A helical minibinder against a DUF7793 domain

The surface covered by the binder was a patch of helices, loops and strand edges, mixing hydrophobic with charged side chains, on a DUF7793 domain-containing protein from Flavobacteriaceae. The binder, 63 residues long, met it with two helices. All structures here were modelled, so every effect on binding is a prediction, not a measurement.

Target sequence: MLTNYENDFASYELKDSLLYIIYKEGRYIDYDAATIIVEDRLRFQSYKSYAILCDVSLVQDISADAREYLADYGSSMVKAVALYSSAHTLRKLSNYFVAINKPKIPTNTFDNLTEAEIFLKKYI

Starting binder: MSPRRRRDERAFDRIMAEVRREVEAELGGEAAAREYRRQYANAREVFDLLWNVYVRPIEEAEQ

Structure prediction before any mutation:
């Protein structure tokens, strides 16, 4: 079984039963890119659900139709999500959305990878 | 734009105003302006993703 994979937009790694996804800098994510990102993830998962750590620190440019595609198909086979970013903004945004609504999939944000991993291990 | 989206956009504006002040206090000048633009671009995309994950399903369930 592959434990590492990379396309033009992201890298994927299975380690300690967690799926790590790192979005690459400087990529424009249009509809075609979004389909590749999701389909490559599902193929890499081999029809098994995982808790996922997503590094979104470098995401800057997604087209409107790509955002719709990710919303419709991007959460398939996901047990829990940890969003990781070194940016100041992520915690503020997450605190807002958590206060509005409880997500169907367990989700939290982190600026520390160890804390993200501790959260995700509850859902392995 | 739905009423929920309009409300959440106002919250995004408040959050980014806070970020702008923090970046200006930390860096100052052109460095602050450049860093704020970078953070704004990332925040916009993350906000839109989070909104589609957490809020859009609520609006669809209400239809």
């Amino acid at each position: 079984m592959l434990t590492n994979y990379e396309n033009d937009f992201a890298s994927y790694e299975l380690k300690d039963s967690l799926l790590y996804i790192i979005y690459k800098e400087g990529r424009y994510i249009d509809y075609d890119a979004a389909t590749i990102i999701v389909e490559d993830r599902l193929r890499f998962q081999s029809y098994k659900s995982y808790a996922i750590l997503c590094d979104v620190s470098l995401v800057q440019d997604i087209s409107a139709d790509a955002r719709e595609y990710l919303a419709d198909y991007g959460s398939s086979m996901v047990k829990a999500v940890a969003l990781y970013s070194s940016a100041h903004t992520l915690r503020k945004l997450s605190n807002y959305f958590v206060a509005i609504n409880k997500p169907k999939i367990p989700t939290n944000t982190f600026d520390n990878l160890t804390e993200a991993e501790i959260f995700l291990k509850k859902y392995i | 734009m739905s009423p929920r989206r309009r409300r959440d956009e106002r919250a995004f504006d408040r959050i980014m105003a806070e970020v702008r002040r923090e970046v200006e206090a930390e860096l100052g000048g052109e460095a602050a302006a450049r860093e704020y633009r970078r953070q704004y671009a990332n925040a916009r995309e993350v906000f839109d993703l989070l909104w589609n994950v957490y809020v859009r399903p609520i609006e669809e369930a209400e239809q």

Each trial made one mutation in the parent, meaning the best binder up to that point.

We begin with Gln39→Thr, in the binder's second helix, whose predicted binding was stronger than that of the starting design. Glutamine had only grazed the target's His88 and Thr89, and threonine grazed Thr89 alone, while the binder's Met16 and Ala43 stopped packing against Thr89. These contacts did not explain the gain. The variant became the parent.

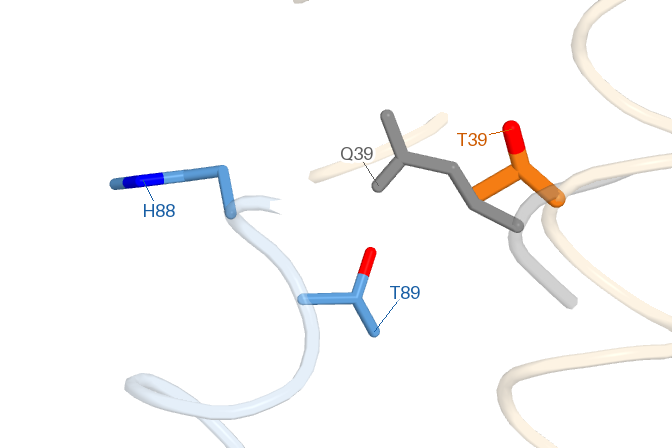
Gln39→Thr beside the target's His88 and Thr89, with the old side chain gray, the new one orange and target residues blue. These views use one predicted model apiece and draw its polar contacts as dashes; the text goes by what most predictions agree on, which may be fewer bonds.

With Glu45→Leu, in the same helix, the modelled interaction was favoured. Glutamate had formed a salt bridge with the target's Arg67, hydrogen-bonded to the Ile62 backbone and packed against Gln60 and Ile62. Leucine gave up the polar bonds and settled against the target's Val56, Val59, Ile62 and Arg67. Covering this largely hydrophobic patch was probably worth more than the salt bridge. Leu45 was carried forward alongside Thr39.

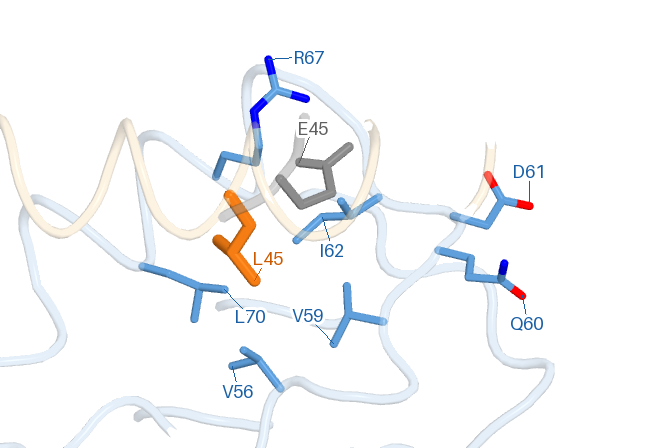
Glu45→Leu with the target's Val56, Val59, Gln60, Ile62 and Arg67.

Versus that parent, Arg38→Leu was predicted to bind about equally well. Leucine kept arginine's packing on the target's Gln60 but lost its hydrogen bond to the Ser57 backbone, a bond that apparently added little. The parent stayed.

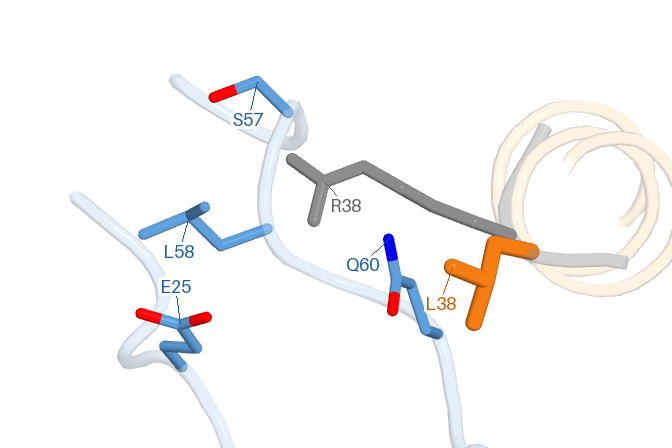
Arg38→Leu near the target's Ser57 and Gln60.

For Tyr54→Leu, late in the second helix, computed binding was far weaker than the parent's. Tyrosine had lain against the target's Phe97, Val98, Asn101, Lys102 and Pro103 and hydrogen-bonded to the Thr107 backbone. Leucine reached only Phe97 and Pro103. Both the broad ring and its hydroxyl may have mattered, and Tyr54 was kept.

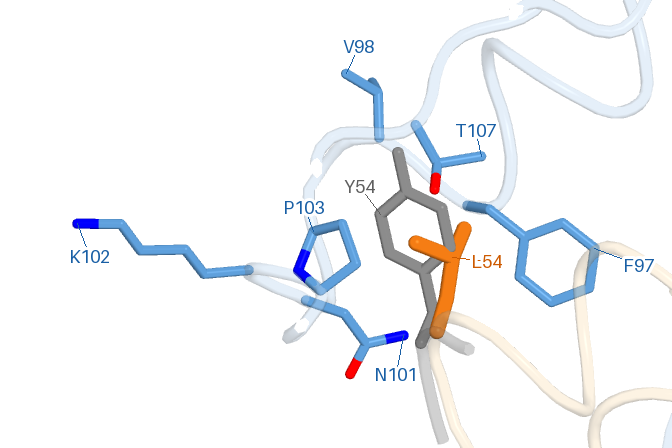
Tyr54→Leu with the target's Phe97, Val98, Asn101, Lys102, Pro103 and Thr107.

Under Arg56→Asn, the predicted interaction was disfavoured. The binder's arginine had made a salt bridge with the target's Asp72, which the short, neutral asparagine hardly reached. Losing that charge pair was the likely cost, and arginine stayed.

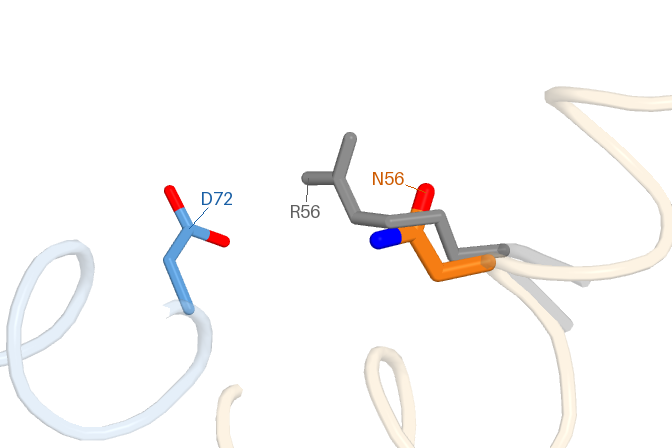
Arg56→Asn opposite the target's Asp72.

Compared with the parent, Phe47→Gln was expected to bind far worse. Both side chains packed against the target's Phe97, so the partner itself did not explain the drop. A polar amide is presumably a poor substitute for an aromatic ring against such a nonpolar neighbour. Phe47 remained.

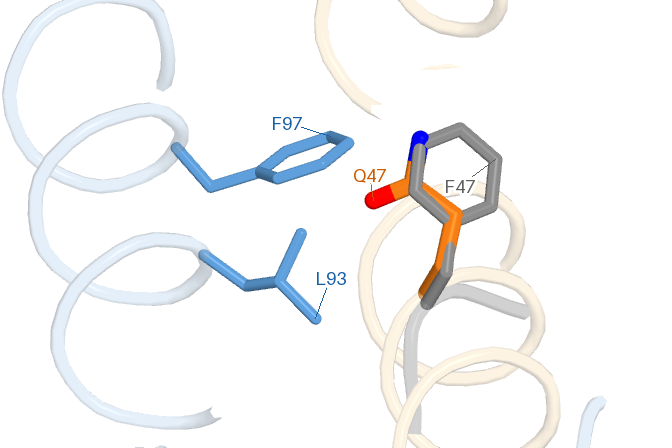
Phe47→Gln beside the target's Leu93 and Phe97.

Next came Leu45→Ala, with predicted binding far weaker than the parent's. Alanine touched the target's Val59 and Gln60 but lost leucine's hold on Val56, Ile62 and Arg67. A methyl group seemed too small to cover the patch, and the mutation was dropped.

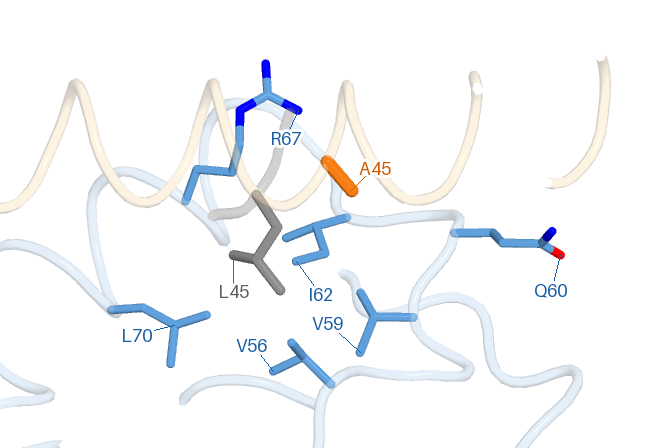
Leu45→Ala with the target's Val56, Val59, Gln60, Ile62 and Arg67.

With Arg38→Gln, the modelled interaction was essentially unaffected. Glutamine retained the packing on the target's Gln60 and the bond to the Ser57 backbone, and added hydrogen bonds to Gln60 and the Val59 backbone. Such bonds often do little more than replace bonds to water, which may be why arginine, leucine and glutamine fared alike. The parent was unchanged.

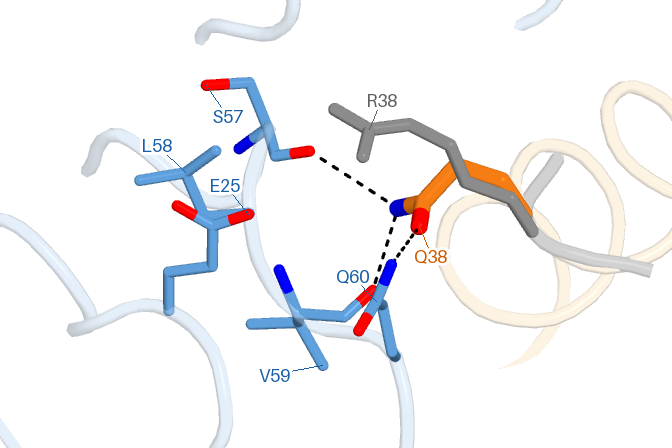
Arg38→Gln near the target's Ser57, Val59 and Gln60.

Against the parent, Ala11→Leu, in the first helix, was predicted to bind worse. Either residue packed on the target's Tyr96, but with leucine the binder's Val19 lost its packing on the target's Lys92, and Glu22 lost its salt bridge to that lysine. The extra bulk may have nudged the helix away. Alanine was retained.

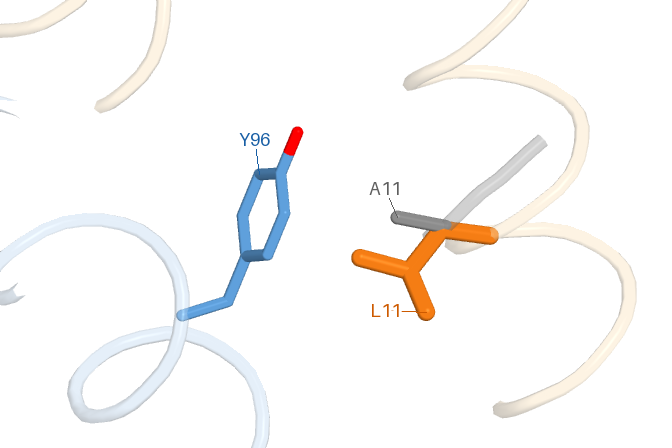
Ala11→Leu against the target's Tyr96.

For Leu45→Thr, computed binding was much weaker than the parent's. Of leucine's partners on the target, threonine kept only Ile62. It is short and partly polar, and probably left the patch poorly covered, as alanine had. Leucine stayed.

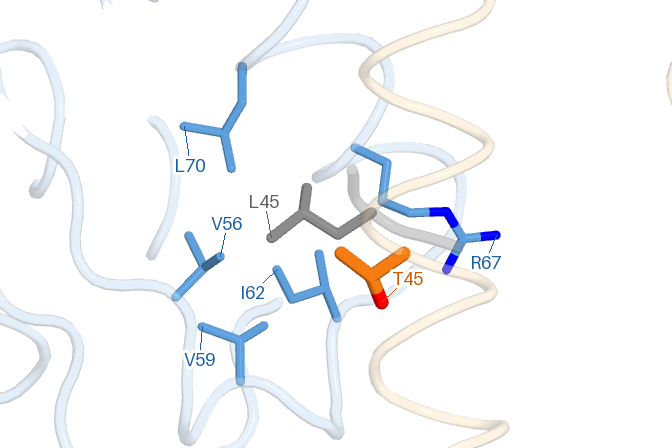
Leu45→Thr with the target's Val56, Val59, Ile62 and Arg67.

Under Leu45→Pro, the predicted interaction was strongly disfavoured. The modelling found no reliable placement for this binder, so there were no new contacts to compare. Proline lacks a backbone amide hydrogen and may have disrupted the helix, besides removing leucine's packing. It was not adopted.

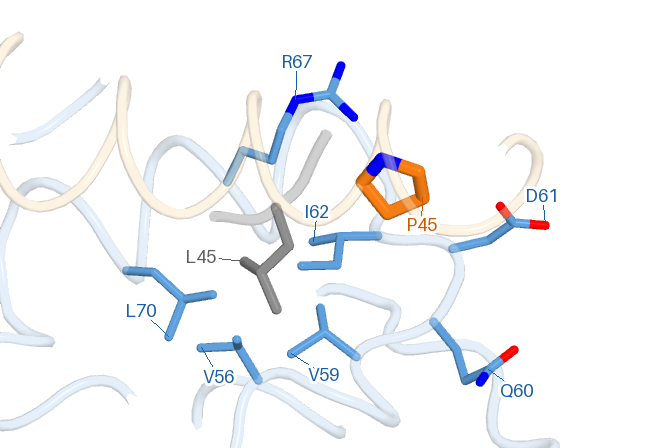
Leu45→Pro with the target's Val56, Val59, Ile62 and Arg67.

Versus the parent, Leu49→Tyr, one turn along the second helix, was predicted to bind better. Leucine had packed on the target's Leu70, Ala71 and Leu83. Tyrosine kept Leu83 and exchanged the others for Gly74, Val81 and Thr107. The longer ring apparently suited the space between the target's helix and strands, where glycine leaves room. Tyr49 joined Thr39 and Leu45 in the new parent.

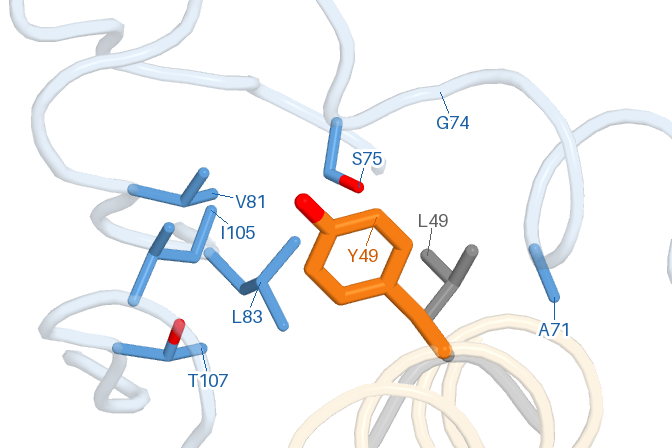
Leu49→Tyr among the target's Ala71, Gly74, Val81, Leu83 and Thr107.

Tyr54→Leu was then tried in this background, and its modelled binding was weaker than the parent's. Again leucine held only the target's Phe97 and Pro103, losing the wider packing and the bond to the Thr107 backbone. The penalty was smaller this time, but tyrosine stayed.

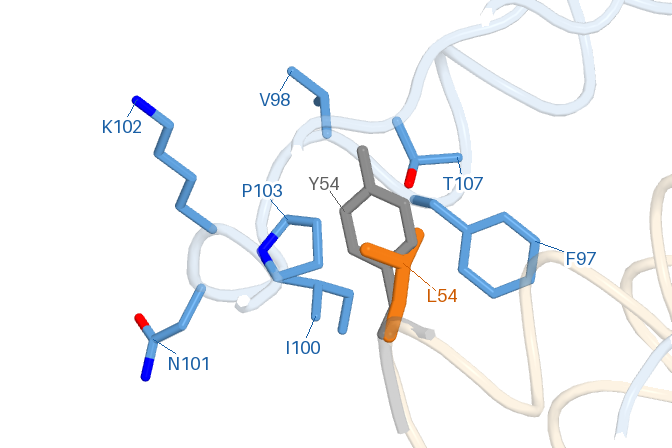
Tyr54→Leu with the target's Phe97, Val98, Asn101, Lys102, Pro103 and Thr107.

With Val23→Leu, in the first helix, the computed interaction was disfavoured. Valine had rested on the target's His88, whereas leucine made no lasting contact, and the binder's Glu22 lost its hydrogen bond to that histidine. The compact valine seemed the better fit and was kept.

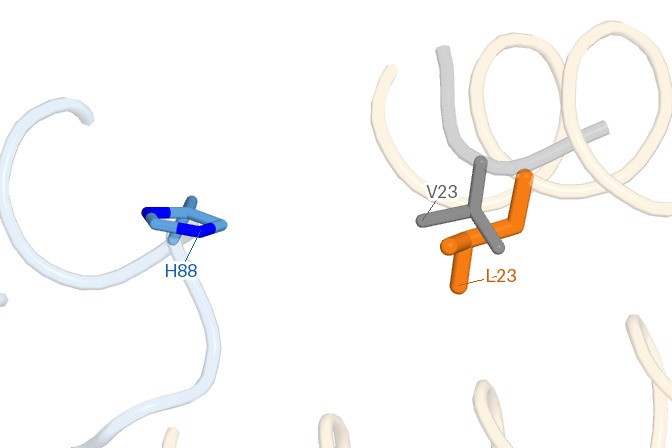
Val23→Leu near the target's His88.

Relative to the parent, Asp48→Gln, in the second helix, was expected to bind far worse. Aspartate had packed against the target's Arg67 and formed a salt bridge with it. Glutamine touched Arg67, Glu68 and Ala71 but offered no charge. The first helix also seemed to shift, as the binder's Asp8 and Ala11 left the target's Tyr96 and its Arg4 and Arg5 found new salt bridges. Wider contact apparently could not offset these losses, and Asp48 remained.

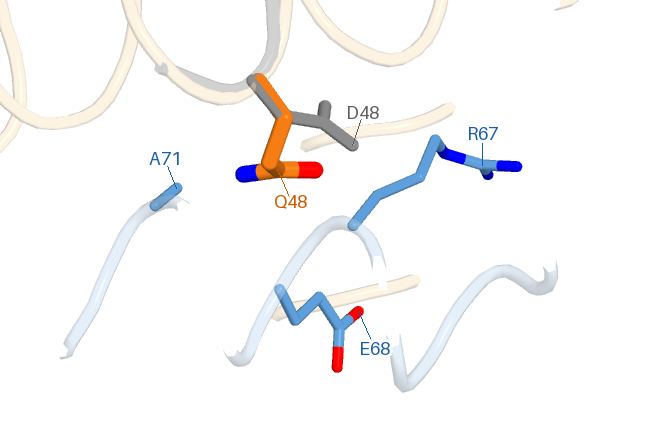
Asp48→Gln with the target's Arg67, Glu68 and Ala71.

For Pro57→Met, near the end of the second helix, predicted binding was weaker than the parent's. Methionine kept proline's contact with the target's Lys104 and added Ile105, so local packing did not explain the result. Farther off, the binder's Glu22 and Val23 lost the target's His88, perhaps because the rigid proline had helped set the binder's shape. Proline stayed.

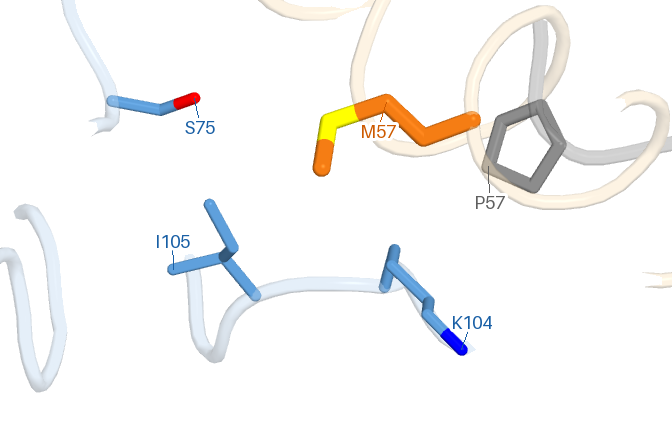
Pro57→Met beside the target's Lys104 and Ile105.

Under Val53→His, the modelled interaction was heavily disfavoured. Valine had packed on the target's Pro103 and Thr107, with a backbone-to-backbone hydrogen bond to Lys104. Histidine traded all this for a hydrogen bond to the target's Ser75. The larger, polar ring probably could not fit where valine sat, and it was set aside.

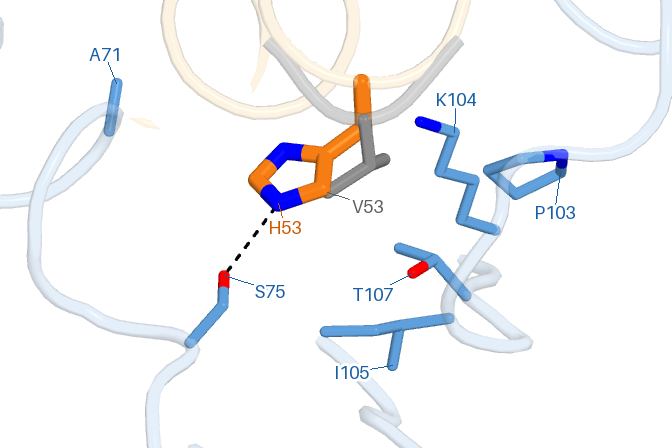
Val53→His with the target's Ser75, Pro103, Lys104 and Thr107.

Versus the parent, Ala43→Glu was predicted to bind much worse. Alanine, in the second helix, had only brushed the target's Leu90 and Leu93. Glutamate hydrogen-bonded to Thr89 and packed on Thr89 and Leu90, while the binder's Asp8 and Ala11 lost the target's Tyr96. Forcing a charged group in beside leucines was probably costly and may have displaced the first helix. Alanine was kept.

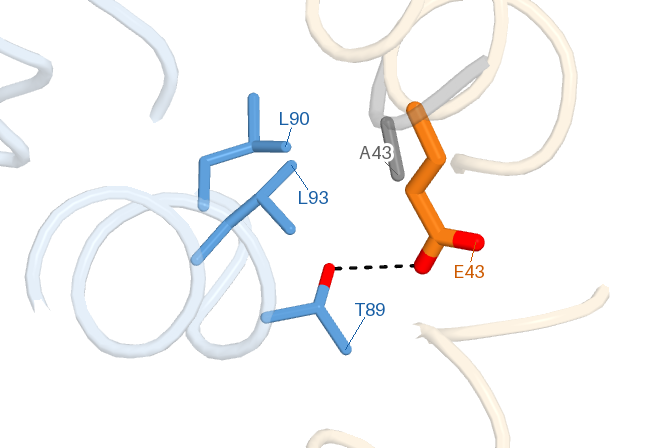
Ala43→Glu with the target's Thr89, Leu90 and Leu93.

For Tyr49→Ser, computed binding was weaker than the parent's. Serine lost the ring's packing on the target's Gly74, Val81 and Thr107 and merely skimmed Ala71 and Leu83. Along with the earlier leucine, this suggested that the site rewards a large side chain. Tyr49 stayed.

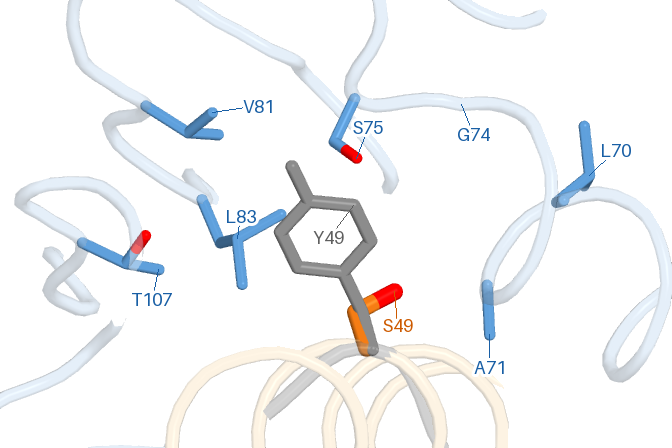
Tyr49→Ser among the target's Ala71, Gly74, Val81, Leu83 and Thr107.

The best design overall thus carried Gln39→Thr, Glu45→Leu and Leu49→Tyr. It was predicted to bind far better than the starting design, with a confidently modelled interface.

Final binder: MSPRRRRDERAFDRIMAEVRREVEAELGGEAAAREYRRTYANARLVFDYLWNVYVRPIEEAEQ

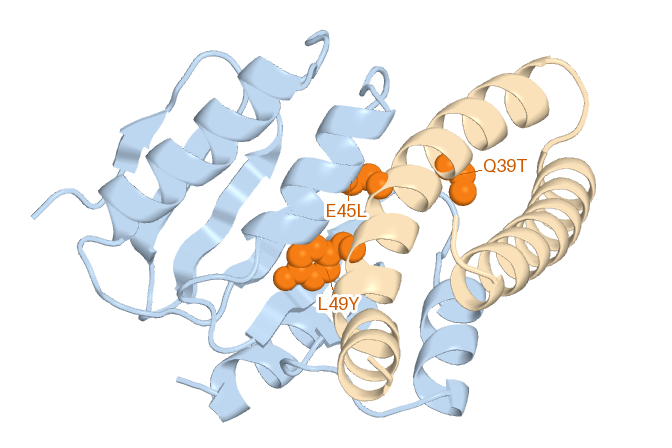
The final complex, with the target pale blue, the binder pale orange and the side chains that differ from the start as orange spheres.

So what does this target want? The predictions favoured an interface carried by well-fitted hydrophobic side chains on the binder's second helix. That meant leucine at 45 over the target's Val56 and Val59, phenylalanine at 47 on Phe97, tyrosine at 49 reaching Val81 and Leu83, compact valine at 53 against Pro103, and tyrosine at 54 along the stretch from Phe97 to Pro103. They also favoured complementary charges, with binder Asp48 facing target Arg67 and binder Arg56 facing target Asp72. Threonine was preferred to glutamine at binder position 39, for unclear reasons, while position 38 tolerated both substitutions tried.

The predictions counted against shrinking binder positions 45, 49 or 54, putting proline at 45 or a polar side chain at 47, and neutralising either salt bridge. They also discouraged the bulkier replacements tried for the binder's Ala11, Val23, Ala43, Val53 and Pro57, even those that touched more of the target.